Interviewer: The target is a DUF2513 domain-containing protein from Weissella: MKLDYNYLRDVMIAIEAAERRVTTRLRIDGLIQSSPTLQKHSLEETYFVLTQLEDAKLADVVTSAAMDADIGQLTFAGNEFLNNIRSDKVWKSVLTKVAKTAGSASLTIVANLAQLEMSKRLGLN

The starting nanobody, numbered sequentially, is: QVQLQQSGGGLVQAGGSLRLSCAASGRTSSINQMGWFRQAPGKEREFVGGIYLRFNFTTYADSVRGRFTISRDDAKATVYLQMNSLKPEDTAVYYCATSSSRKTRLFEEDVDIWGQGTQVTVSS

A model of the two together, with the target as the first chain:
Amino acid sequence: MKLDYNYLRDVMIAIEAAERRVTTRLRIDGLIQSSPTLQKHSLEETYFVLTQLEDAKLADVVTSAAMDADIGQLTFAGNEFLNNIRSDKVWKSVLTKVAKTAGSASLTIVANLAQLEMSKRLGLN
Amino acid sequence: QVQLQQSGGGLVQAGGSLRLSCAASGRTSSINQMGWFRQAPGKEREFVGGIYLRFNFTTYADSVRGRFTISRDDAKATVYLQMNSLKPEDTAVYYCATSSSRKTRLFEEDVDIWGQGTQVTVSS
Repeated sequence: MKLDYNYLRDVMIAIEAAERRVTTRLRIDGLIQSSPTLQKHSLEETYFVLTQLEDAKLADVVTSAAMDADIGQLTFAGNEFLNNIRSDKVWKSVLTKVAKTAGSASLTIVANLAQLEMSKRLGLN
Repeated sequence: QVQLQQSGGGLVQAGGSLRLSCAASGRTSSINQMGWFRQAPGKEREFVGGIYLRFNFTTYADSVRGRFTISRDDAKATVYLQMNSLKPEDTAVYYCATSSSRKTRLFEEDVDIWGQGTQVTVSS
């Protein structure tokens, strides 16, 4: 399954926005129920994005074989990444650059490009 | 081809309960979702609740969450809507619906087949 970067950002926003105590963990159905955006996607696509967030250590997620997940909070790295890509200006610039240069890139490369784009916009070299 | 048979409904006092049934027959292997919409007089049809059959993943409208429950009978290709703590504002024609969509929620634009509708009336 191909990673949809815009949907990955949508899932990260849903994890951040879910109303709960910091120590409370969600199941995948609870996350989907809390987000109208996630409801428009398949369970398989949402599960796939969660596996990518887990592997990249962007969120405290433990996926299971039954198409389920135990979902904590975004990690420090996840919050840093989301803060850089929350702006549509930054995000569109990053995704356009990826499309023009390589057509696709790893999530690690995308995160690095987002940090560089934010630094550029803040006047940092 | 898929056909839907709805059953249940009727008149009930506020605070009461009803159970609606929707049985699918025919080429049911293409059905990914089943659920209910309702339409009160003078209002647009609205989502009530649905189930994604493969994973028994249920979704409900906010106005019914905690009061209505969807369940299924795997052997009969039948879904049920258990309606508890009924209110006068739940009065409507309830339509069973099916979809081949793989979205986790059942959206009206994705419905393939509609049931005939059943009247639910909740008196105060």

Designer: Every structure and outcome here is a computational prediction, not a measurement.

Interviewer: Round one is T104Y/R105T, in the binder's CDR3. T104 touches target I32, S42 and L43 and hydrogen-bonds to the Q39 and H41 backbone; R105 meets Q39. Before I order it, does it hurt binding?

Designer: Yes, predicted binding suffers badly, and no reliable complex emerges. Tyrosine may be too bulky here, though either substitution could be responsible.

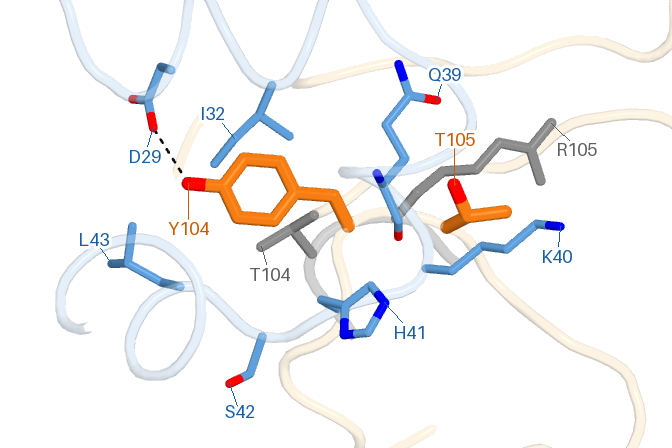
T104Y/R105T near target Q39, H41 and L43, with old side chains gray, new ones orange and target residues blue. The close-ups each come from a single predicted structure, whose polar contacts are dashed; the text counts only contacts that most of the models share.

Interviewer: In CDR2, F55 rests against target L43 and M67, and F57 against D29 and I32. Does F55N/F57T hold on more tightly?

Designer: Seemingly not; its modelled grip loosens drastically, leaving its placement uncertain. Small polar side chains probably cannot cover that largely hydrophobic patch as the rings do.

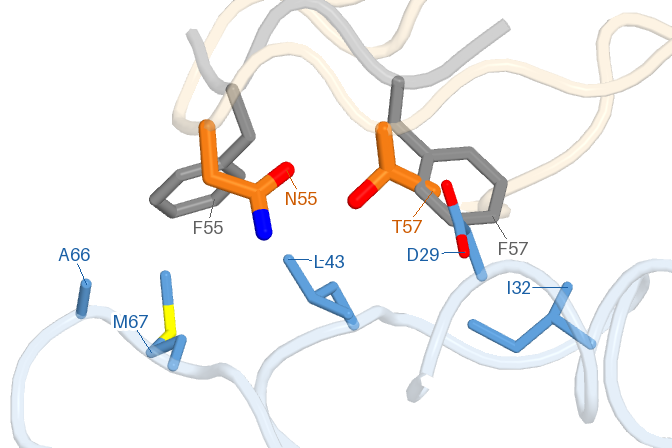
F55N/F57T near target D29, I32, L43 and M67.

Interviewer: F55V/F107N changes that same F55, plus the CDR3 ring lying against target Q39 and K40. Is the effect on affinity positive, negative or null?

Designer: Strongly negative in the prediction, with no dependable binding geometry. Losing aromatic surface is a plausible cause, but I can't apportion it between the sites.

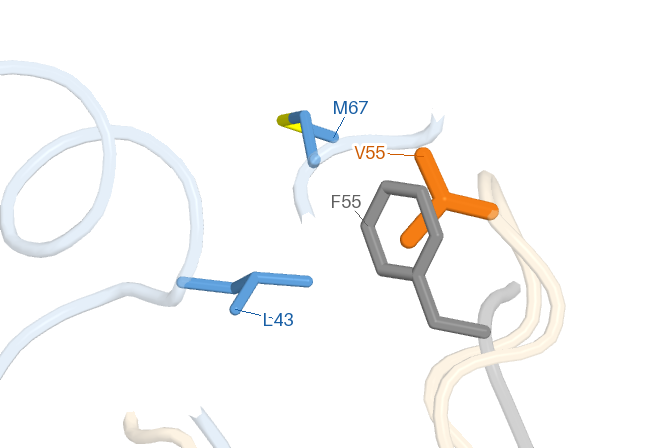
F55V beside target L43 and M67.

Interviewer: Say what T104S/R105P does to the interaction. Both original residues pair their backbones with target Q39.

Designer: It is predicted to loosen it greatly, and the binder finds no clear position. Proline lacks a backbone NH and restricts the loop, which may disrupt that pairing; serine also gives up a methyl group.

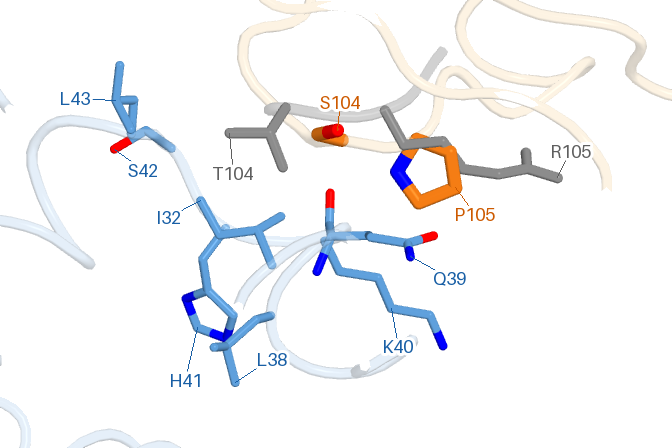
T104S/R105P overlaid on the earlier pose, near target Q39, H41 and L43.

Interviewer: Does F107P alone, replacing the ring against target Q39 and K40, weaken the interaction?

Designer: Yes, severely in the model, which yields no trustworthy complex. Proline probably cannot cover those long side chains and may also distort CDR3.

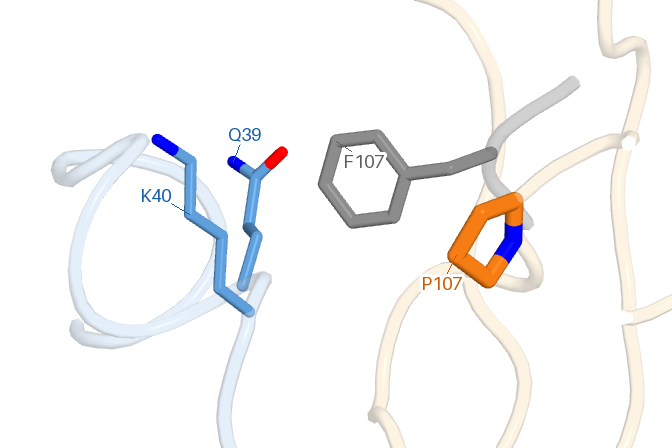
F107P beside target Q39 and K40.

Interviewer: Imagine only T104V, removing the hydroxyl from the residue that bonds to the target's Q39 and H41 backbone. How would affinity compare?

Designer: Predicted affinity is higher, so this becomes the running best. Valine touches Q39 and keeps a backbone hydrogen bond with H41, but loses the other bonds. The contacts don't explain the gain.

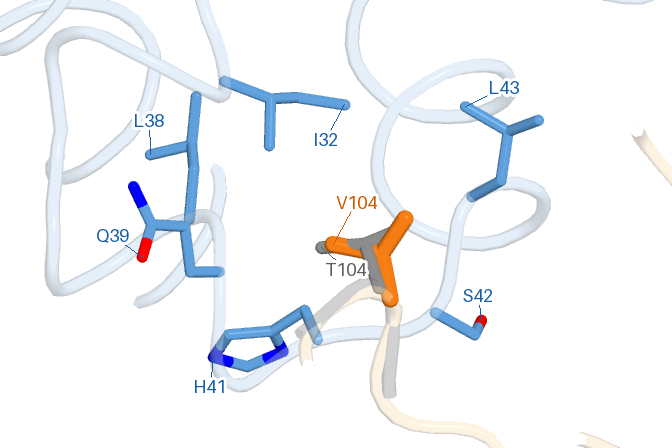
T104V among target I32, Q39, H41 and L43.

Interviewer: Next is F55H/R102S. In the running best, F55 touches target L43, E44 and M67, while CDR3's R102 forms a salt bridge with E44. Does this hurt binding?

Designer: No, it is predicted to help, and both substitutions carry forward. H55 keeps the L43 and M67 contacts and hydrogen-bonds to E44, as binder Y52 now does too. S102 only grazes target H41 and S42, while V104 gains contact with I32 and L43. A polar ring may suit this boundary between greasy and charged surface, though neither substitution is isolated.

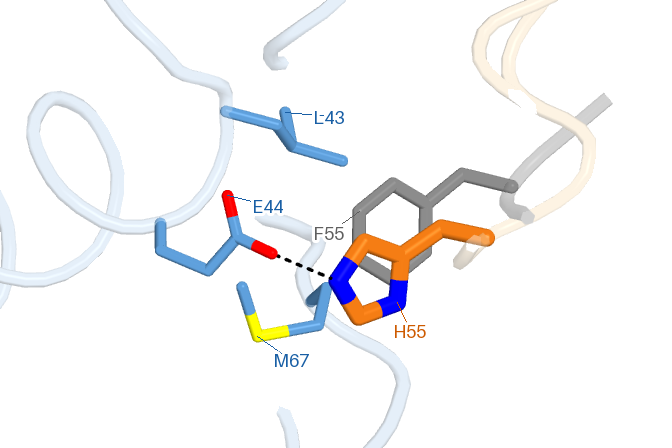
F55H beside target L43, E44 and M67.

Interviewer: CDR2's T59 just brushes target Q33, and CDR3's K103 lies against target K40. Does T59Q/K103P grip more tightly?

Designer: Seemingly not; the predicted grip is far looser, with no settled arrangement. Proline might bend the loop beside its backbone bonds, but Q59 could contribute.

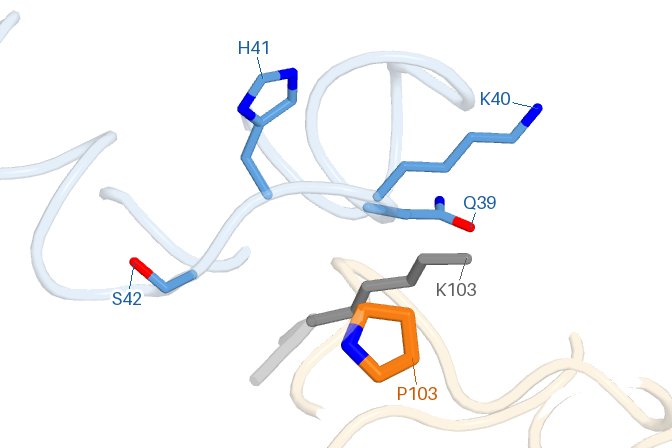
K103P overlaid on the earlier pose, near target Q39, K40 and H41.

Interviewer: Now Q33T/V104N. The binder's own Q33, in CDR1, makes no lasting contact; V104 touches target I32, Q39 and L43 and bonds to H41. Positive, negative or null?

Designer: Positive, as computed, giving a new running best. N104 hydrogen-bonds to target T46 and the backbone of L38, H41 and L43, and pairs its own backbone with Q39 and H41. Its amide can both donate and accept bonds, which likely suits this target loop. T33 stays off the interface, though an indirect contribution is possible.

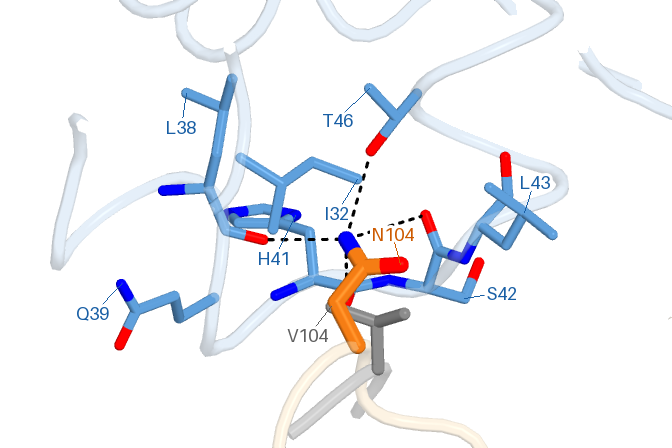
V104N among target L38, Q39, H41, L43 and T46.

Interviewer: What does N32S/S102R do? CDR1's N32 has no stable target contact, and S102 skims target H41, S42 and L43.

Designer: Nothing notable; the predicted interaction holds, and the running best stays. S32 remains out of contact, and R102 skims the same residues without regaining its salt bridge. Binder R54 loses its own bridge to target E44, at no evident net cost.

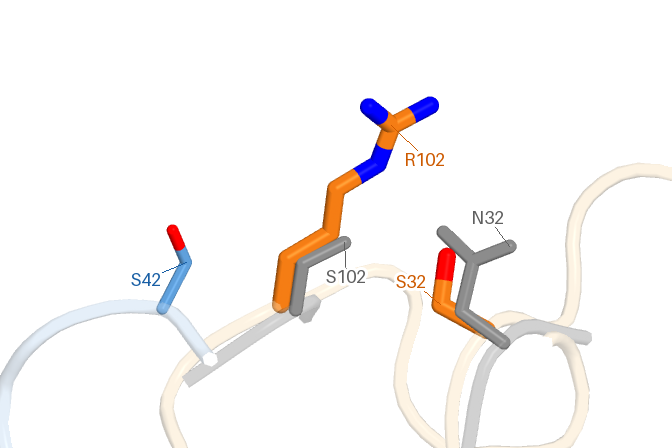
N32S/S102R, with target S42.

Interviewer: CDR2's Y52 touches target L43 and hydrogen-bonds to E44; F57 covers D29, I32 and L43. Does Y52Q/F57Y weaken the interaction?

Designer: Yes, the prediction is much weaker, with no credible docking. Glutamine may fail to replace the tyrosine ring, or the added hydroxyl at 57 may fit poorly.

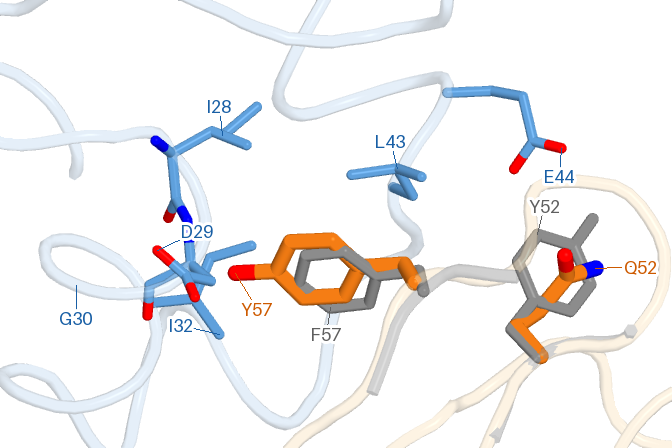
Y52Q/F57Y overlaid on the earlier pose, near target D29, I32, L43 and E44.

Interviewer: Imagine H55S/F57W, changing that same F57 and the histidine that reaches target L43, M67 and E44. How would affinity compare?

Designer: Much lower, by the prediction. W57 keeps phenylalanine's partners, but S55 loses steady contact, and binder Y52 and R54 both let go of E44. N104 newly touches target H41. I suspect the unravelling around E44, though tryptophan's bulk could play a part.

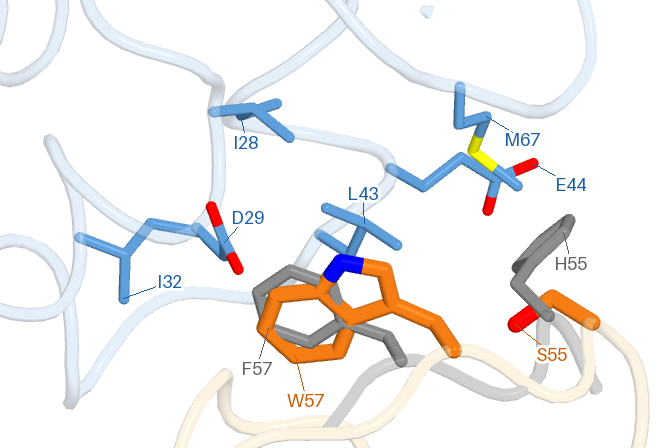
H55S/F57W near target D29, I32, L43, E44 and M67.

Interviewer: Before I order N32S alone, at that CDR1 position without steady contact, does it hurt binding?

Designer: No, it is predicted to be essentially neutral and isn't kept. Serine doesn't engage the target either, which probably explains the indifference.

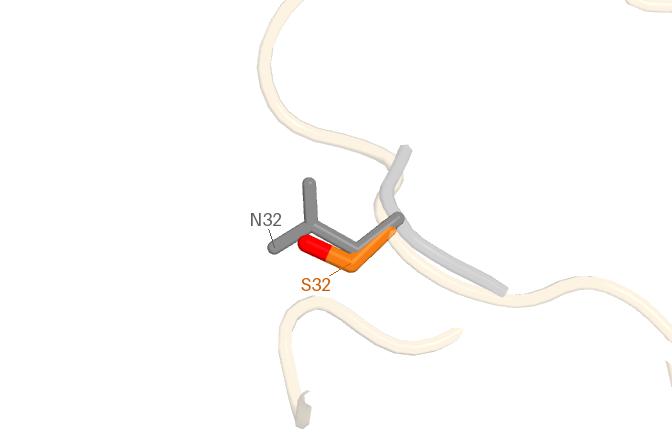
N32S, with no target residue close enough to draw.

Interviewer: K103E reverses the charge of the binder residue lying against target K40. Does it hold more tightly?

Designer: Seemingly not; the modelled grip is far weaker, and the complex becomes uncertain. Glutamate beside a lysine looks attractive, so that contact doesn't explain the result. Repulsion from the target's acidic residues is one possibility.

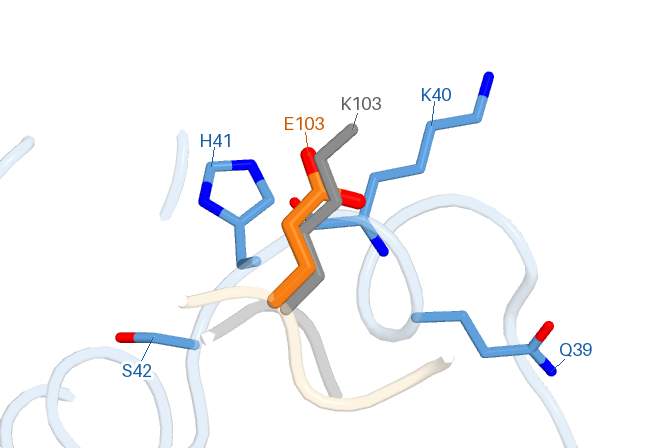
K103E overlaid on the earlier pose, near target Q39, K40 and H41.

Interviewer: Y52F/F107E removes the hydroxyl from the tyrosine bonded to target E44, and the ring against Q39 and K40. Positive, negative or null?

Designer: Strongly negative, as predicted. F52 has no lasting contact and E107 only brushes K40. New contacts from N104 to target H41 and R105 to Q39 don't compensate. Both losses may matter.

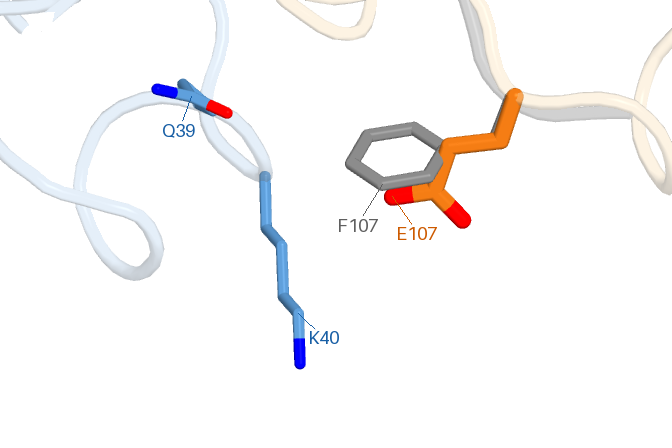
F107E beside target Q39 and K40.

Interviewer: Which design is best overall?

Designer: The one carrying Q33T/F55H/R102S/T104N, predicted to bind far better than the start: QVQLQQSGGGLVQAGGSLRLSCAASGRTSSINTMGWFRQAPGKEREFVGGIYLRHNFTTYADSVRGRFTISRDDAKATVYLQMNSLKPEDTAVYYCATSSSSKNRLFEEDVDIWGQGTQVTVSS

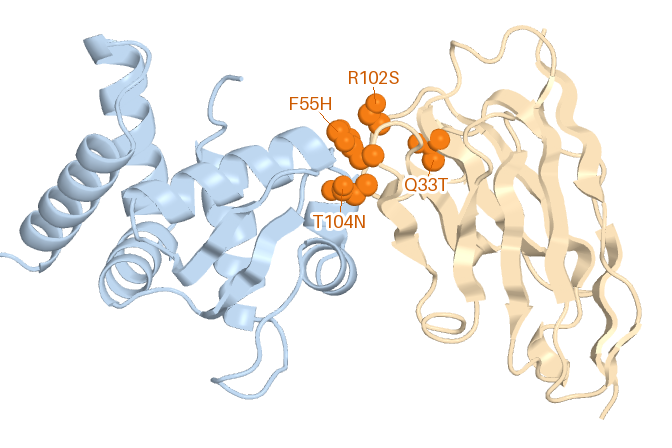
The final complex, with target pale blue, binder pale orange and changed side chains as orange spheres.

Interviewer: What does this target want from a binder?

Designer: The predictions favor a CDR3 that pairs backbones with target Q39 and H41. At 104, valine beats threonine, but the best design has asparagine bonding into that loop and to T46. K103 and F107 lie against target K40, with R105 along Q39.

In CDR2, they favor rings over the hydrophobic patch: Y52 and H55 touch target L43 while bonding to E44, R54 adds a salt bridge there, and F57 covers I32. Framework Y60, D62 and R65 hydrogen-bond to target Q33, and R65 bridges to D29, though none of these three is varied.

Binder positions 32 and 102 appear tolerant. The predictions argue against F107P and K103E and, less certainly because they come in pairs, against prolines at 103 or 105, tyrosine at 104 and stripping CDR2 of its rings.